Minibinder substitutions against a PTS IIA subunit

The binder covers a helical face of the PTS lactose/cellobiose transporter subunit IIA from Bacillota, where a nonpolar patch lies among polar and charged side chains. All structures and binding effects here are computed predictions, not experimental findings.

Target sequence: MKGLENILMELVCYAGNAKSMALQAVMKAENKDMEAAKEKLQDAKGELHKAHTIQTDLMTKEIQGEPIEKSILLIHAQDHFMAANTVIELAERFLRLYENFKR

Starting binder: SNIFEELIKGVDPKNKGIRLILELIAFLLKRKLETKDPEKRKIIIDNAKEEAKELAVDEEAKEALEKIDKAVEIAEKDPESAKEFIKVIEKKLN

Backbone model:
């Protein structure tokens, strides 16, 4: 069974990747490559889904009464997840905006 | 003798920062092996390296990270090297 430290590092990685891919999707849209932008955003959403699965599993275990150590590392991982979620939501809006102006 | 074992010979996972860095790097390498797109690979590698720097909070961890970075450079050259370094990391974490 994976330890909490390993799980939190995986969460940080998935969330960080999701954020970076979402930002790159916006950059591809800026460069008028909308097909690549949409593909990169899908990649970002895939990474975010994996991060969300980890977060949901941790929350479920805590709710069911399993002890989960509260630490700055846990907070750090949550910050990465929330940042990634926010950036992806904004990236979706930016891609829609660029698509409308391309015309 | 295994080049990766020699490269990280002095890296001690009793230091929590070093342990977290090793966990992160093992996961990075596994993700890289699963990802064929060079652009995605670069994102995965760059983000993991950035996070590892934040985890290297003391001089021992910073020195360990330098050794780990050299090992990662070699491991990135081909899939067999990456698999070998992953095994070395996992052995060290146990």
């Amino acid at each position: 069974m994976k330890g909490l430290e390993n799980i939190l590092m995986e969460l940080v990685c998935y969330a960080g990747n999701a954020k970076s891919m979402a930002l790159q999707a916006v950059m591809k849209a800026e460069n008028k490559d909308m097909e690549a932008a949409k593909e990169k955003l899908q990649d970002a959403k895939g990474e975010l889904h994996k991060a969300h699965t980890i977060q949901t599993d941790l929350m479920t275990k805590e709710i069911q009464g399993e002890p989960i150590e509260k630490s700055i590392l846990l907070i750090h991982a949550q910050d990465h997840f929330m940042a990634a979620n926010t950036v992806i939501e904004l990236a979706e809006r930016f891609l829609r905006l660029y698509e409308n102006f391309k015309r | 003798s295994n080049i990766f074992e020699e490269l990280i010979k002095g890296v001690d996972p009793k230091n929590k920062g070093i342990r977290l860095i090793l966990e992160l790097i093992a996961f990075l390498l596994k993700r890289k092996l699963e990802t064929k797109d060079p652009e995605k690979r670069k994102i995965i590698i760059d983000n993991a390296k950035e996070e590892a720097k934040e985890l290297a909070v003391d001089e021992e961890a910073k020195e360990a990270l330098e050794k780990i970075d050299k090992a990662v450079e070699i491991a990135e050259k081909d899939p067999e090297s990456a698999k070998e370094f992953i095994k070395v990391i996992e052995k060290k974490l146990n």

Binder helix 2 lies across target E5, M9, C13 and Y14, while helix 3 meets target N17, S20, Q24 and H76. Each design modifies the baseline, the best sequence so far. Throughout, the residue making a contact is the binder's, and its partners are the target's.

The first design, I44->V, shortens a helix 3 residue that grazes target N17. Predicted binding is greatly reduced, and no reliable complex emerges. So light a contact does not explain the loss.

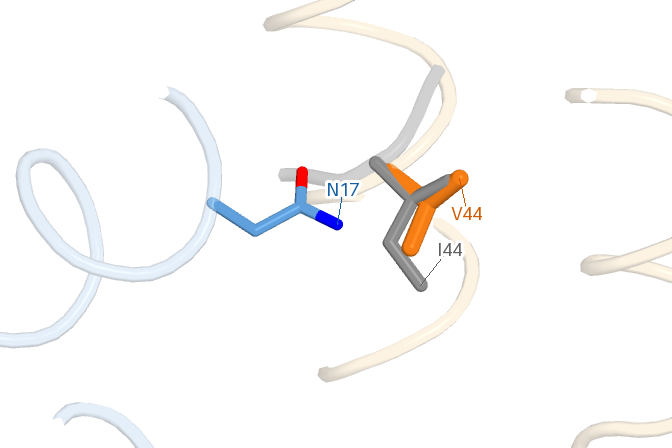
I44->V beside target N17, with the old side chain gray, the new one orange and target residues blue. In every panel, a dashed line is a polar contact in that particular model; a bond that most other predictions lack is treated as absent in the text.

In E23->I/L24->E/K40->T/L55->F, the original E23 hydrogen-bonds to target N6, L24 covers M9 and C13, binder K40 meets M21 and D43, and L55 brushes M9. Predicted binding is improved, and this becomes the baseline. I23 and F55 rest on M9, E24 keeps the leucine's partners, and T40 and loop residue D37 engage target K40. Better coverage of M9 may contribute, though no substitution is isolated.

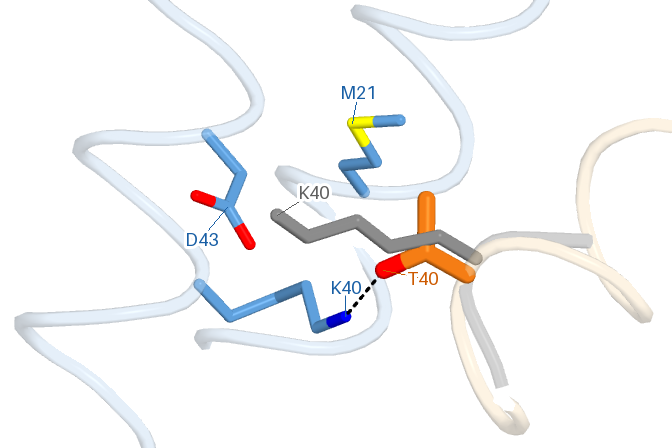
K40->T with target M21, K40 and D43.

I23->K/R31->K/T40->V/A48->V alters I23 on target N6 and M9, R31 on Y14 and E47, T40 on target K40, and A48, which has no steady partner. The set is predicted to be very harmful. The binder cannot be placed with confidence, leaving the cause open.

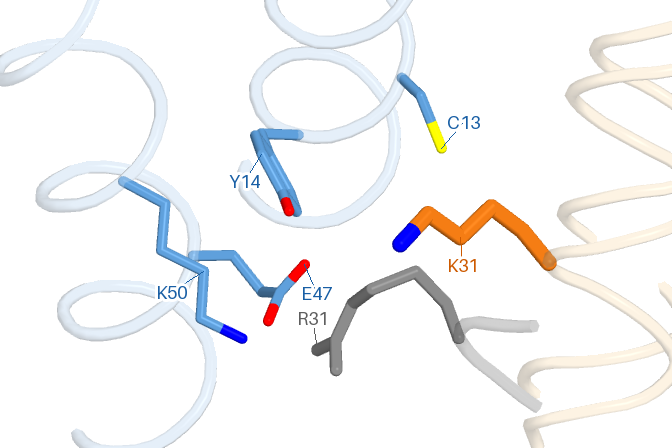
R31->K with target C13, Y14, E47 and K50.

I23->Y/E24->L changes helix 2 neighbors that share target M9 and touch N6 and C13, respectively. The pair is predicted to improve binding and is carried forward. Y23 additionally reaches E5, while L24 keeps the same partners. A broader ring and an uncharged side chain plausibly suit this largely nonpolar patch.

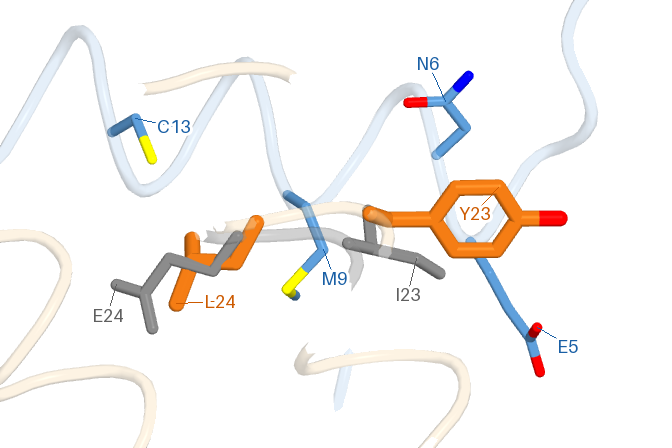
I23->Y/E24->L with target E5, N6, M9 and C13.

K16->Q/Y23->H/R31->K/I43->T replaces the residues salt-bridged to target E5 and E47, the tyrosine over M9 and the isoleucine against Q24. Predicted binding falls sharply. Without a dependable complex, blame cannot be divided.

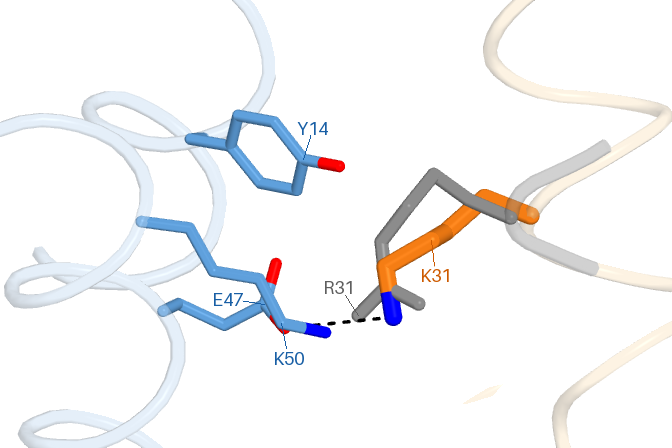
R31->K with target Y14, E47 and K50.

L20->E/F27->K/I44->K/E51->Y affects L20 on target E5, M9 and L73, F27 on E10, C13 and Y14, I44 near N17, and E51 on V12 and H80. It is predicted to impair binding severely, and no clear binding mode results. Putting charges at three nonpolar positions is a plausible cause.

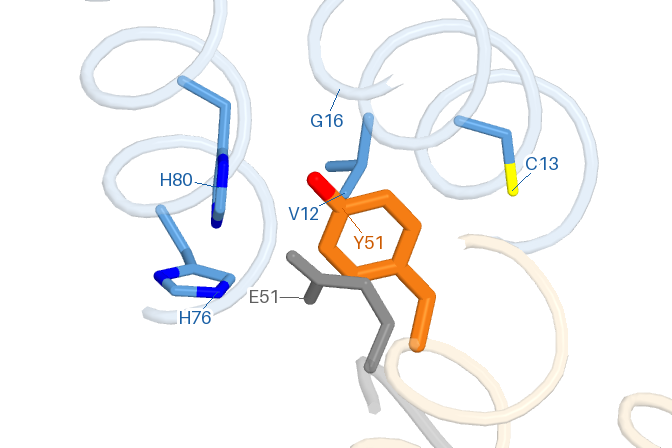
E51->Y with target V12, C13, G16, H76 and H80.

K16->P/R31->N changes both ends of the helix 2 contact, where K16 pairs with target E5 and R31 pairs with E47 while lying against Y14. Predicted binding is greatly reduced. Both salt bridges vanish, and binder N47 loses hydrogen bonds to S20 and the G16 backbone. Proline may also disturb the local backbone.

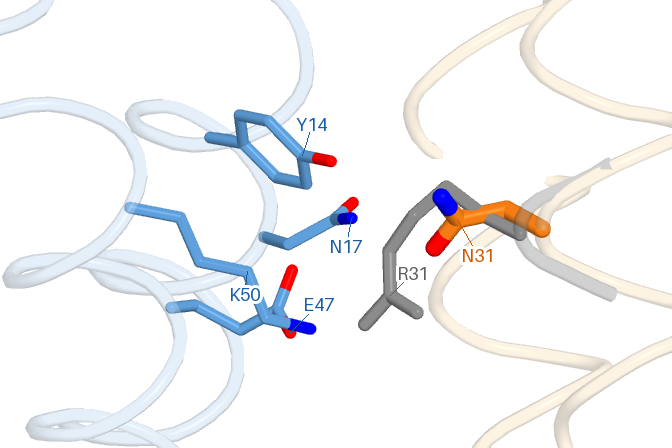
R31->N with target Y14, N17, E47 and K50.

Before L20->K/I43->L/N47->H/E54->S, L20 touches target E5, M9 and L73, I43 meets Q24, N47 hydrogen-bonds to G16, N17 and S20, and E54 to H76. The combination is predicted to be very harmful. K20 takes over binder R19's salt bridge to E5 but leaves L73, L43 adds S20, H47 keeps only the N17 hydrogen bond, and S54 scarcely reaches H76. The lost bonds and packing probably outweigh the gains.

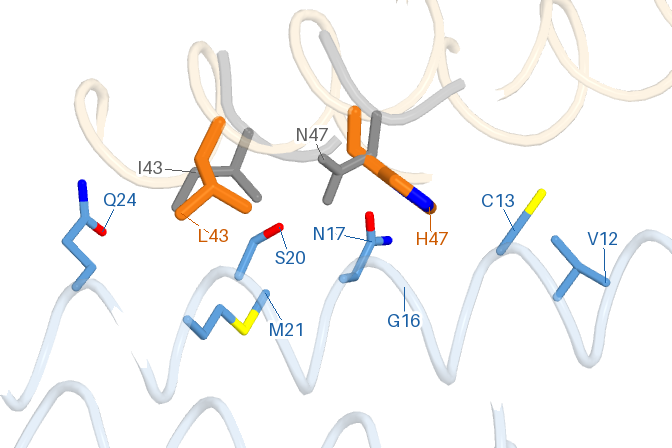
N47->H/I43->L with target residues including G16, N17, S20 and Q24.

E39->H/E51->Y replaces two helix 3 glutamates, the first paired with target K28 and K40, the second touching V12 and hydrogen-bonding to H80. Predicted binding is reduced. H39 bonds to Q24, and Y51 lies against G16 and H80, apparently a poor exchange for the salt bridges and the H80 bond.

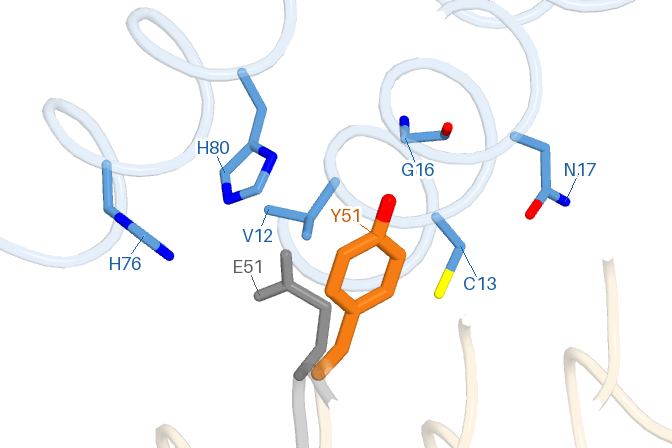
E51->Y with target residues including V12, G16, H76 and H80.

L20->I/F27->T/I44->Y/F55->M reshapes L20 and F55, both on target M9 and L73, along with F27 over E10, C13 and Y14, and I44 near N17. A large loss of binding is predicted, with no trustworthy placement of the binder. Removing both phenylalanine rings may undermine the nonpolar fit.

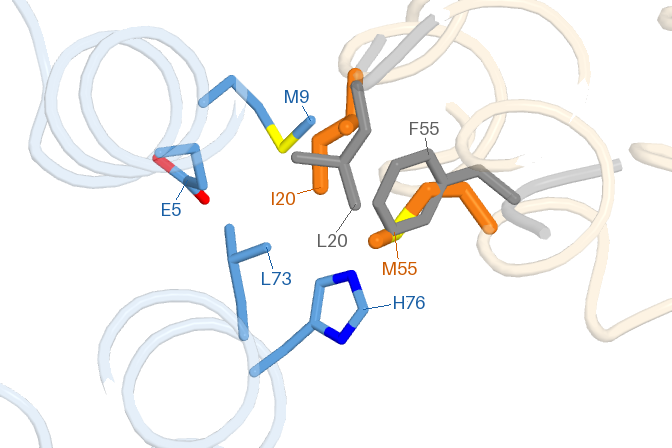
L20->I/F55->M with target E5, M9, L73 and H76.

L20->R/R31->D/T40->I/E54->N involves the leucine on target M9 and L73, the arginine on Y14 and E47, and the hydrogen bonds to target K40 and H76. It is predicted to impair binding. R20 pairs with E5 in place of binder R19, D31 pairs with K50 but sits near the like-charged E47, I40 touches D43, and N54 grazes H76. The new salt bridges seem not to repay what is lost.

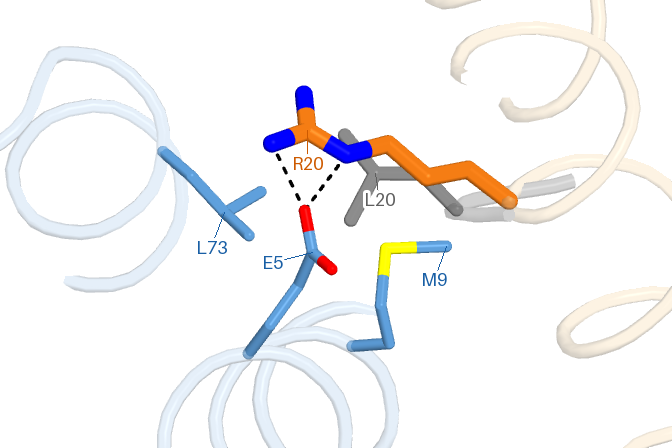
L20->R with target E5, M9 and L73.

Y23->Q/E54->L exchanges the ring covering target E5, N6 and M9 and the glutamate bonded to H76. Predicted binding is reduced. Both new side chains only skim those partners, suggesting that the ring, the hydrogen bond or both are useful.

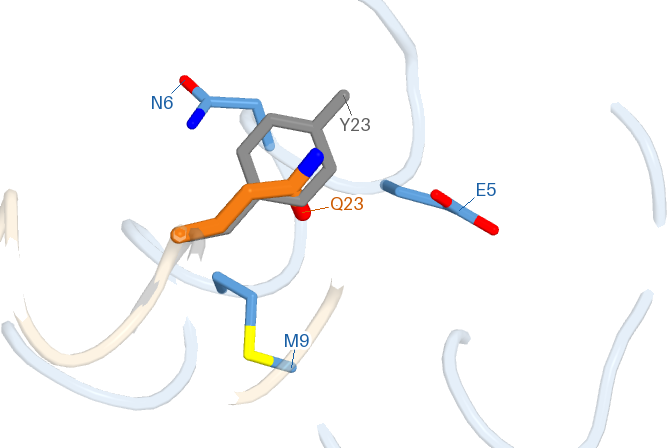
Y23->Q with target E5, N6 and M9.

R31->N alone replaces the arginine that lies on target Y14 and pairs with E47, near K50. It is predicted to be harmful. N31 hardly reaches Y14, N17 or E47, so length and positive charge probably matter. The loss is smaller than with K16->P included, implying that the proline substitution carries its own cost.

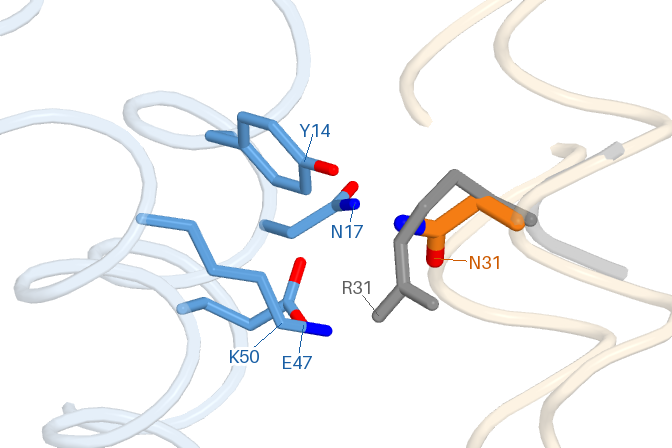
R31->N with target Y14, N17, E47 and K50.

L28->A trims a helix 2 residue with no steady target contact in the baseline. Predicted binding is greatly improved, and the substitution is kept. A28 only brushes C13, while binder I44 settles against N17 and N47 loses its bond there. These shifts do not readily explain the gain, though a smaller side chain may let the helices seat better.

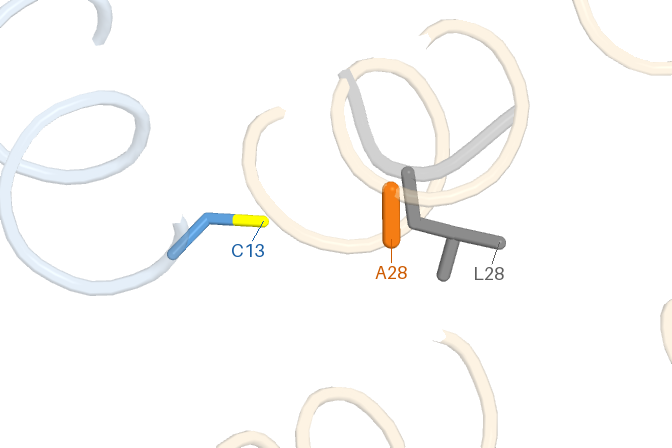
L28->A beside target C13.

F27->N/D37->K/I44->S/N47->H changes F27 on target E10, C13 and Y14, D37 paired with target K40, I44 on N17, and N47 bonded to G16 and S20. Predicted binding drops steeply. N27 bonds to N6 but leaves Y14, K37 pairs with D43, S44 grazes N17, and H47 merely rests on G16. Lost packing and hydrogen bonds probably share responsibility.

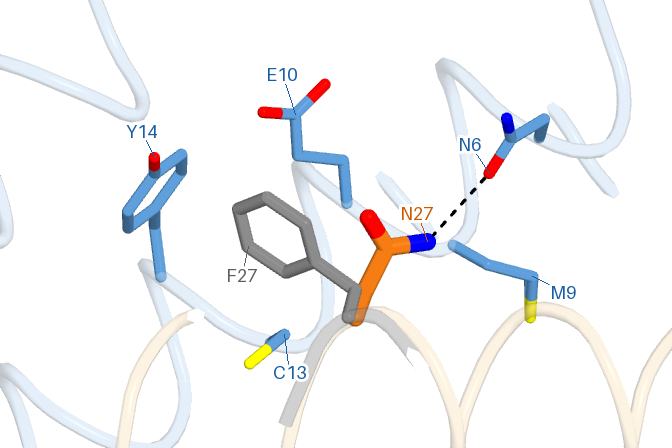
F27->N with target N6, M9, E10, C13 and Y14.

In K16->G/G17->Y/T40->V/F55->I, the outgoing K16 pairs with target E5, G17 has no steady partner, T40 bonds to target K40, and F55 covers M9 and L73. The design is predicted to impair binding. Binder G16 and Y17 make no lasting contact, V40 meets M21, and I55 only brushes M9. Thinner packing there and fewer polar links may both count.

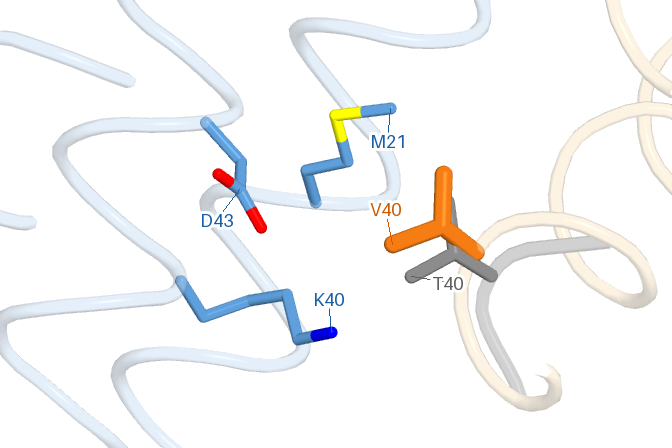
T40->V with target M21, K40 and D43.

K16->L replaces the lysine salt-bridged to target E5. Predicted binding is essentially unchanged, and the baseline stays. L16 scarcely reaches E5, so this bridge appears dispensable, perhaps because binder R19 also pairs with E5 and leucine suits a helix.

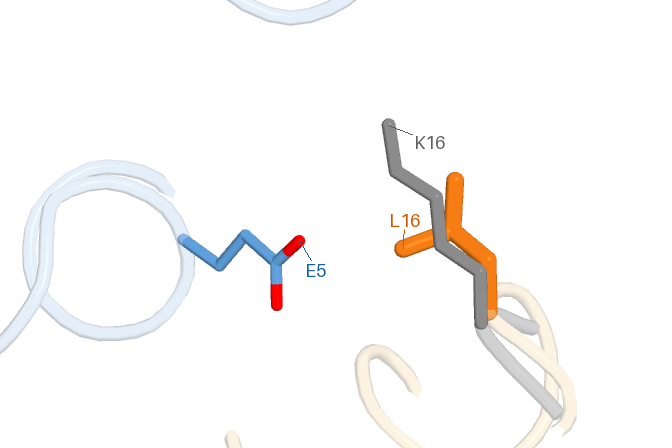
K16->L beside target E5.

The best design overall is E23->Y/L28->A/K40->T/L55->F relative to the start, and its predicted binding is greatly improved, with a confidently modelled interface.

Final binder: SNIFEELIKGVDPKNKGIRLILYLIAFALKRKLETKDPETRKIIIDNAKEEAKEFAVDEEAKEALEKIDKAVEIAEKDPESAKEFIKVIEKKLN

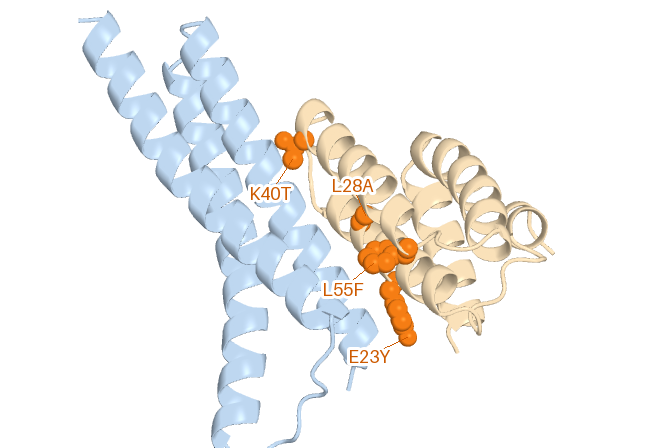
The final complex, with the target pale blue, the binder pale orange and side chains that differ from the start as orange spheres.

The predictions favor nonpolar and aromatic cover over target M9, C13, Y14 and L73, supplied by binder L20, Y23, L24, F27 and F55. Around it, they favor acidic D37 and E39 facing the target's lysines, and hydrogen bonds from T40, N47 and E54, although all these preferences come from combined substitutions. Single substitutions give firmer support for a small alanine at binder position 28, a long, positive arginine at 31, and isoleucine over valine at 44. Position 16 tolerates leucine, whereas designs with proline, glycine or glutamine there fare worse alongside other changes. The predictions argue against shortening R31 or I44 and, less directly, against charge at position 20, histidine at 47, or giving up the rings at 23, 27 and 55.